Engineer: The target is bacterial ribosome hibernation promoting factor: MQILITFKNVEPSDYLKTYVEEKLERLEKIMAAPGTADVVFQEEKQRKRVDVKLNGKGIEIHASEEGSAWNEAIDLVVDKVKKQLVRTKDKIQDHRPE

The starting minibinder is: QLDDEPGVRFLAYRPEGDYLIHVFEVDGLPAVGAYDLEAGELTVVVQKGGTQVRIYRDRPEFADAPSVAEAVRRESIALARKAAALLQ

Co-folded model of the target and the binder:
Amino acid sequence: MQILITFKNVEPSDYLKTYVEEKLERLEKIMAAPGTADVVFQEEKQRKRVDVKLNGKGIEIHASEEGSAWNEAIDLVVDKVKKQLVRTKDKIQDHRPE
Amino acid sequence: QLDDEPGVRFLAYRPEGDYLIHVFEVDGLPAVGAYDLEAGELTVVVQKGGTQVRIYRDRPEFADAPSVAEAVRRESIALARKAAALLQ
Repeated sequence: MQILITFKNVEPSDYLKTYVEEKLERLEKIMAAPGTADVVFQEEKQRKRVDVKLNGKGIEIHASEEGSAWNEAIDLVVDKVKKQLVRTKDKIQDHRPE
Repeated sequence: QLDDEPGVRFLAYRPEGDYLIHVFEVDGLPAVGAYDLEAGELTVVVQKGGTQVRIYRDRPEFADAPSVAEAVRRESIALARKAAALLQ
């Protein structure tokens, strides 16, 4: 999986990068083909926002979450992506373009 | 040894439309600093293999600098070093 990580007005952090990468790598096993994950960390005032866009063959998933802590926001957004990914995989297995 | 920044190798400067673009290497990794003159935004990207680290900063004051290109270059190198440290 190719991973793009953006720190938008957020101090770059090895911890945040590693934390989100490990969670996203676990999702790769659900994907039928290699894809790209685009992760954006953004902070405004006291809210920590994480956006994830996951793209692959037959896959285009976009999720966003906020929390008071980065781990919380990351856990929530990855869970949203996982749920959408499982739903999308079921549709791909059932649909064949003619 | 005109610009002996440890671990930095300048490759190109490309003013393209509303963008000022510096292409360089940091610790042997490909890096780009792109400043959007209209938006006043700086984006720095460093890549290693299948992983990319981007750092985005609002820098509207750079447009009023004595040398916009030099302000962009200096900040791009600083941010690229931070990104490269995450790509060890």

Analyst: Every structure and binding effect here is computed rather than measured.

Engineer: With L86N in the binder, is binding to the target tightened or loosened?

Analyst: Greatly loosened, going by the prediction. L86, in the binder's second helix, nestles against target F7, P12, S13 and D14, with a backbone hydrogen bond to K17. Asparagine yields no reliable bound structure, perhaps because a polar amide suits the F7 and P12 rings poorly.

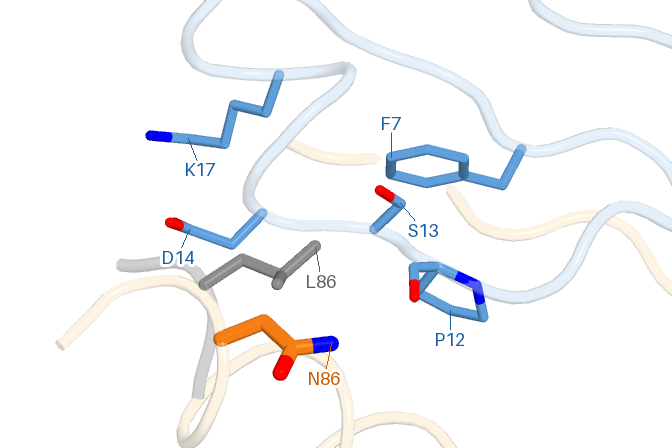
L86N laid onto the earlier design's pose, with the old side chain gray, the new one orange, and target F7, P12, S13, D14 and K17 blue. Each close-up shows one of several predicted models, with close polar atoms joined by dashes; the text counts only contacts that most of the models share.

Engineer: Would L86Y likely compromise the binder's hold?

Analyst: Yes, severely, in the prediction. The binder can no longer be placed with confidence. Tyrosine offers hydrophobic surface, but its ring may be too bulky for leucine's niche.

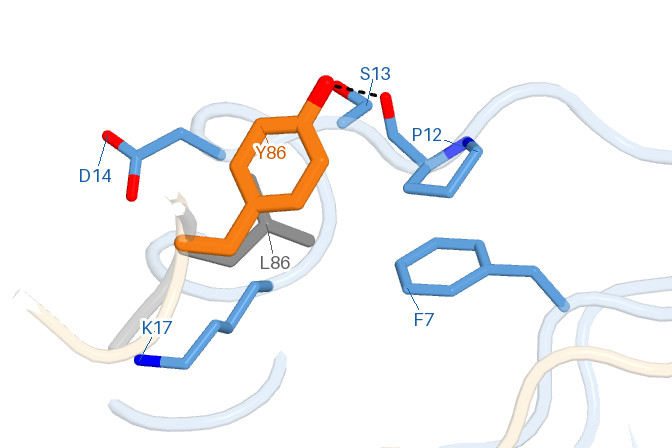
L86Y beside target F7, P12, S13, D14 and K17.

Engineer: Is the binder worse after R57I than the best design so far?

Analyst: Yes, it is predicted to bind worse. R57, on the binder's fifth strand, only grazes target F7 and N9 through P12, and isoleucine leaves the docking uncertain. Such light contacts don't explain the loss.

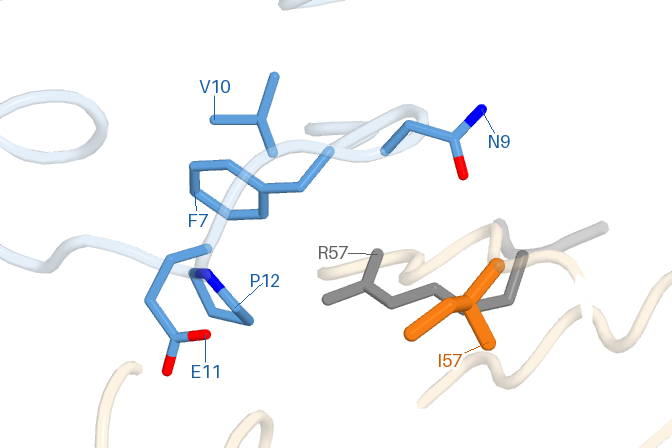
R57I beside target F7 and N9 through P12.

Engineer: Does R54V impair binding?

Analyst: No, predicted binding is about the same. Binder R54 pairs its backbone with target I5 and F7 and rests against T6. Valine, well suited to strands, preserves all that and also touches target L4. With no clear gain, arginine stays.

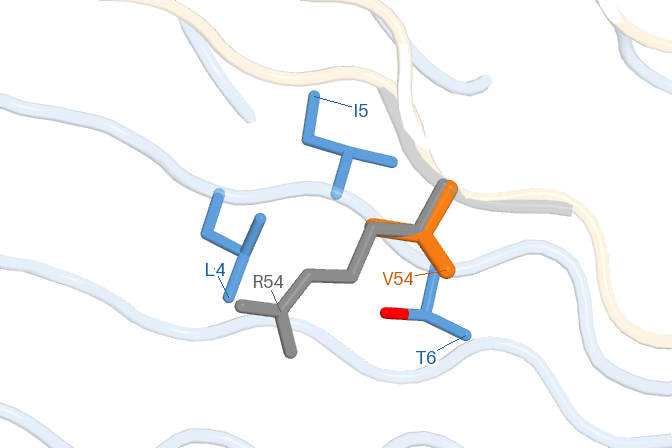
R54V beside target L4, I5 and T6.

Engineer: What's the effect of I55T on binding?

Analyst: Negative, and predicted to be strongly so. Binder I55 leans on target P12, whereas threonine gives no dependable complex. Both side chains branch near the backbone, so the trouble is probably threonine's smaller size or its hydroxyl in a nonpolar spot.

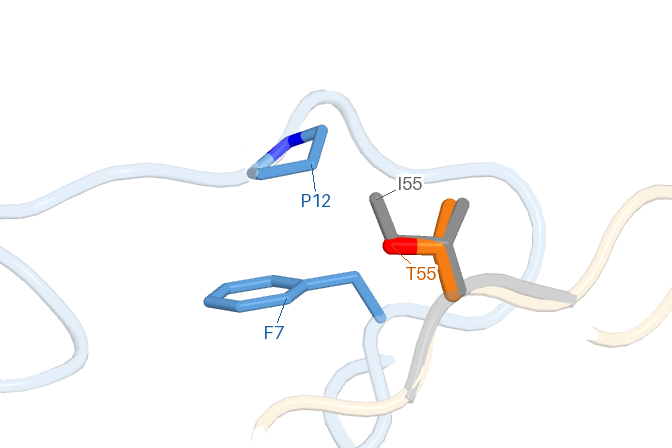
I55T beside target F7 and P12.

Engineer: What happens to binding if we go with V53I?

Analyst: It is predicted to improve, and the change is kept. Valine on the binder's fifth strand touches target F7 and K17. Isoleucine also reaches I5, while binder R54 picks up target L4. The extra carbon plausibly fills the interface more snugly.

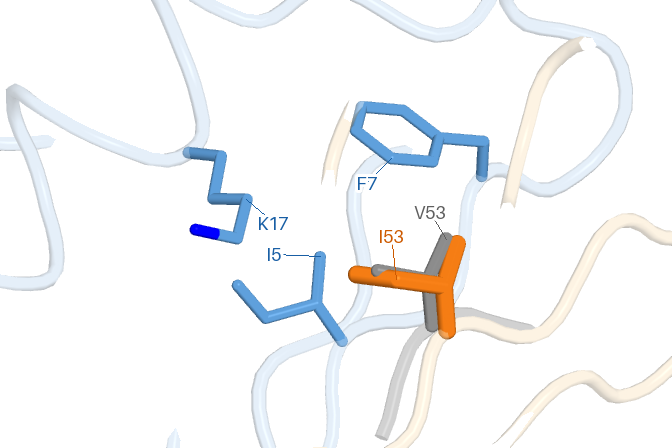
V53I beside target I5, F7 and K17.

Engineer: With L86H added to that design, is binding tightened or loosened?

Analyst: Sharply loosened, by the look of the prediction. Leucine's contacts around target F7 and P12 give way to an uncertain placement. Histidine's flat, polar ring seems a poor substitute for an aliphatic side chain.

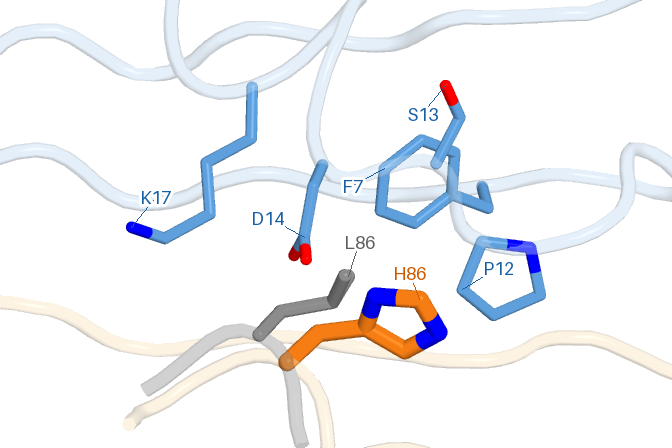
L86H beside target F7, P12, S13, D14 and K17.

Engineer: Would R54P likely compromise the hold on the target?

Analyst: Yes, the computed hold is far weaker, with no convincing bound arrangement. Binder R54 makes backbone hydrogen bonds to target I5 and F7. Proline lacks the backbone NH and distorts strands, so it probably disrupts that pairing.

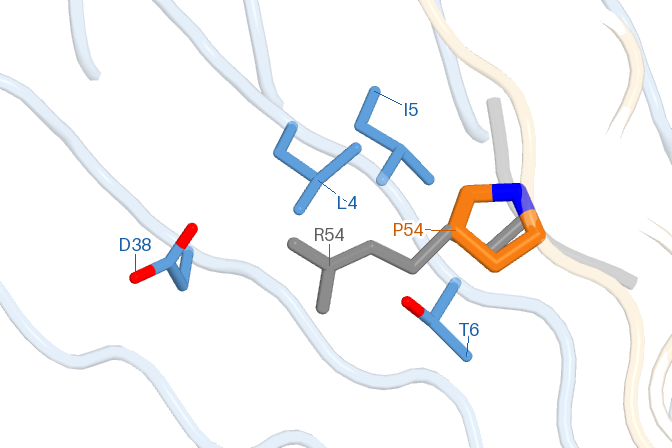
R54P beside target L4, I5, T6 and D38.

Engineer: Does L86A make a worse binder than the best design so far?

Analyst: Yes, far worse as modelled, with no trustworthy docking. Alanine is nonpolar, but presumably too short to cover target F7 and P12 as leucine does.

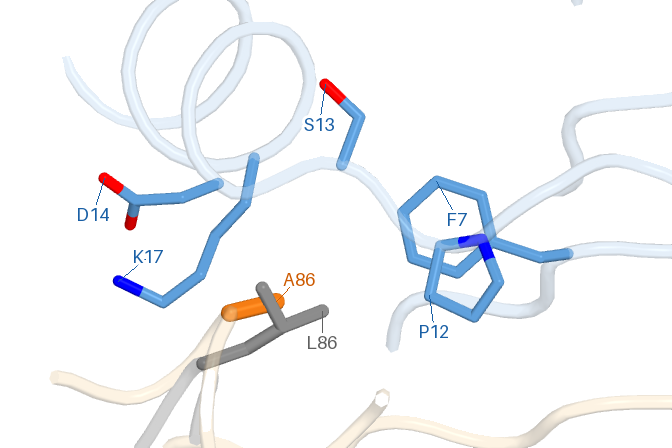
L86A beside target F7, P12, S13, D14 and K17.

Engineer: Does G50T impair binding to the target?

Analyst: No, it improves predicted binding and is carried forward. This binder loop residue makes a backbone hydrogen bond with target I3 both before and after, so the contacts don't explain the gain. Threonine may steady a loop that glycine leaves flexible.

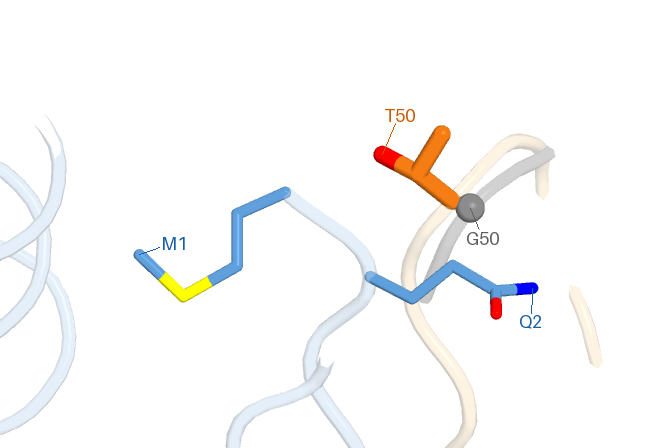
G50T beside target M1 and Q2.

Engineer: What's the effect of I55M?

Analyst: Negative, with a large predicted loss. Isoleucine sits against target P12, while methionine leaves the complex unresolved. Hydrophobicity alone apparently isn't enough, and isoleucine's compact, branched shape may matter too.

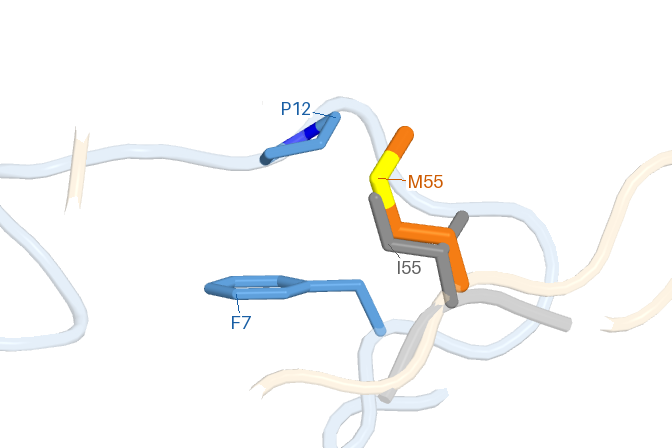
I55M beside target F7 and P12.

Engineer: What happens if we go with L87N?

Analyst: Modelled binding gets weaker. L87, at the end of the binder's second helix, only brushes target K17. With asparagine there is a backbone hydrogen bond to target D14, so the contacts leave the loss unexplained. Asparagine's lower preference for helices could contribute.

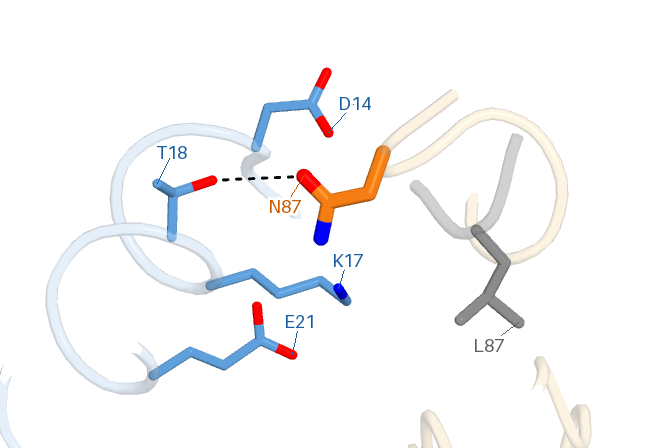
L87N, with the old binder laid onto the new pose, beside target D14, K17, T18 and E21.

Engineer: Does L86Q tighten or loosen binding?

Analyst: It is expected to loosen it greatly. Leucine here lies against target F7, P12, S13, D14 and K17, and glutamine gives no credible placement. Its size is broadly similar, which points to polarity as the problem.

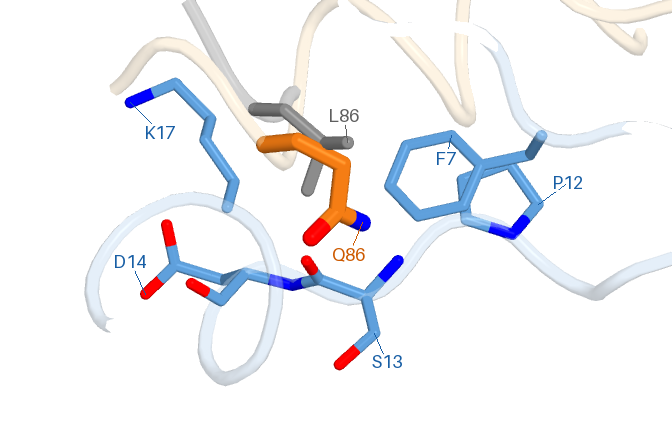
L86Q beside target F7, P12, S13, D14 and K17.

Engineer: Would Q52R likely compromise the binder's hold?

Analyst: Unlikely; the predicted hold tightens, so arginine is kept. Either residue on this binder strand pairs its backbone with target I3 and I5 and touches L4. Farther along, binder Y56 gains contact with target N9, but nothing at the changed position accounts for the benefit.

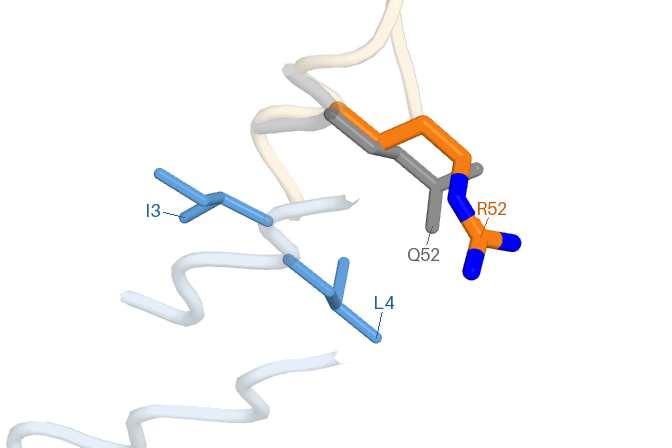
Q52R beside target I3 and L4.

Engineer: Is the binder worse after Y56V than the best design so far?

Analyst: No, it is predicted to bind better, and valine is adopted. The backbone bonds to target F7 and N9 and the contact with K8 remain. Packing against N9 goes, as does binder I53's contact with target I5. Valine's preference for strands may support the pairing enough to outweigh those losses.

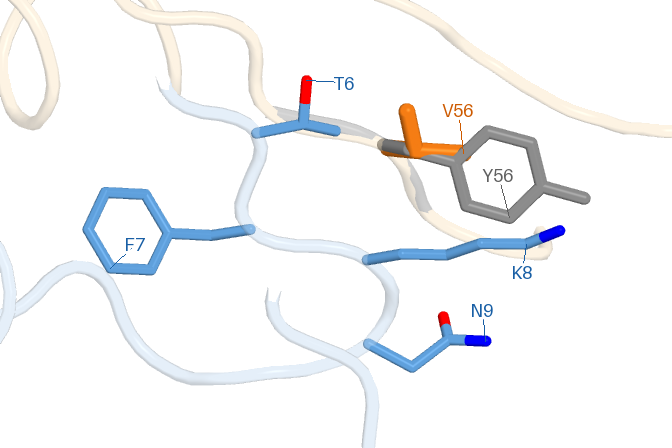
Y56V beside target T6, F7, K8 and N9.

Engineer: Does R54T impair binding?

Analyst: Yes, computed binding is impaired. Threonine retains the backbone bonds to target I5 and F7 and the contact with T6, but loses L4. Binder T50 also loses a contact it has by now made with target Q2. Valine, similar in shape, reaches L4 and is tolerated in an earlier design, so nonpolar surface may help here.

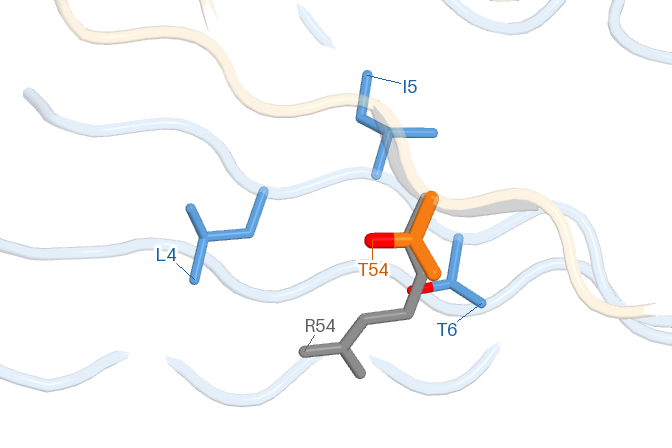
R54T beside target L4, I5 and T6.

Engineer: What's the effect of T50S?

Analyst: Neutral, as predicted, so threonine stays. Serine keeps the contact with target Q2 and the backbone bond with I3, suggesting that threonine's methyl group adds little.

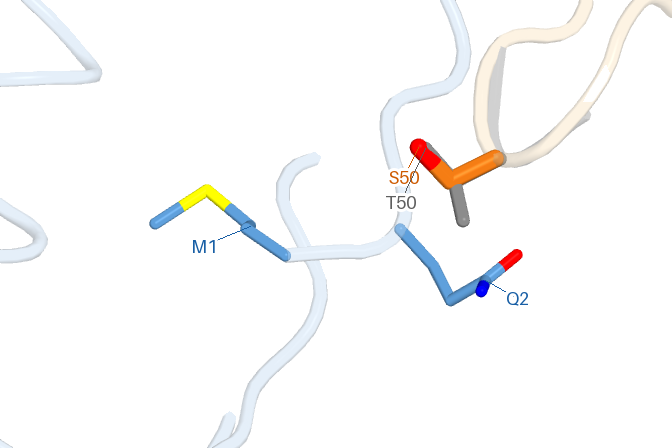
T50S beside target M1 and Q2.

Engineer: Which design is best overall?

Analyst: The one combining G50T, Q52R, V53I and Y56V. It is predicted to bind far better than the start, and its interface is modelled with confidence. Its sequence is: QLDDEPGVRFLAYRPEGDYLIHVFEVDGLPAVGAYDLEAGELTVVVQKGTTRIRIVRDRPEFADAPSVAEAVRRESIALARKAAALLQ

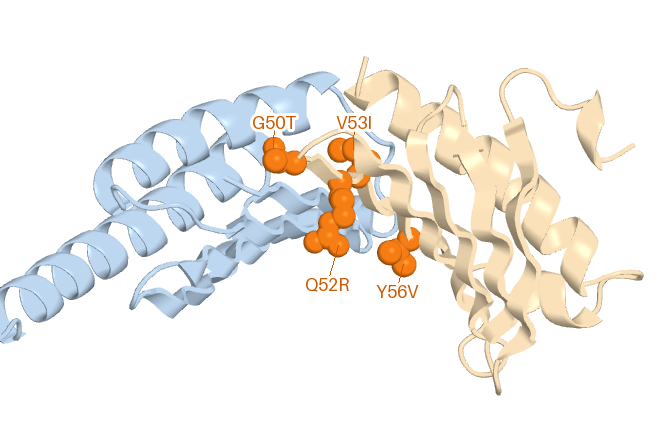
The whole final complex, with the target pale blue, the binder pale orange and the side chains that differ from the start as orange spheres.

Engineer: What does this target want from a binder?

Analyst: The predictions favor a strand running alongside the target's first strand, with binder positions 50, 52, 54 and 56 bonding backbone to backbone with target I3, I5, F7 and N9. They prefer threonine or serine at 50, arginine over glutamine at 52, arginine or valine at 54, and valine over tyrosine at 56. In the best design, binder R57 and D58 add hydrogen bonds to target V10 and N9 respectively, and binder K82 forms a salt bridge with target E11.

They also favor branched hydrophobic side chains over target F7 and P12, supplied by binder I53, I55 and L86. The fit looks exacting, since smaller, polar and aromatic replacements at 86 all sharply weaken predicted binding, as do threonine and methionine at 55. The predictions likewise argue against proline or threonine at 54, and against R57I and L87N, even though the original residues at those two positions have little contact with the target when the changes are made.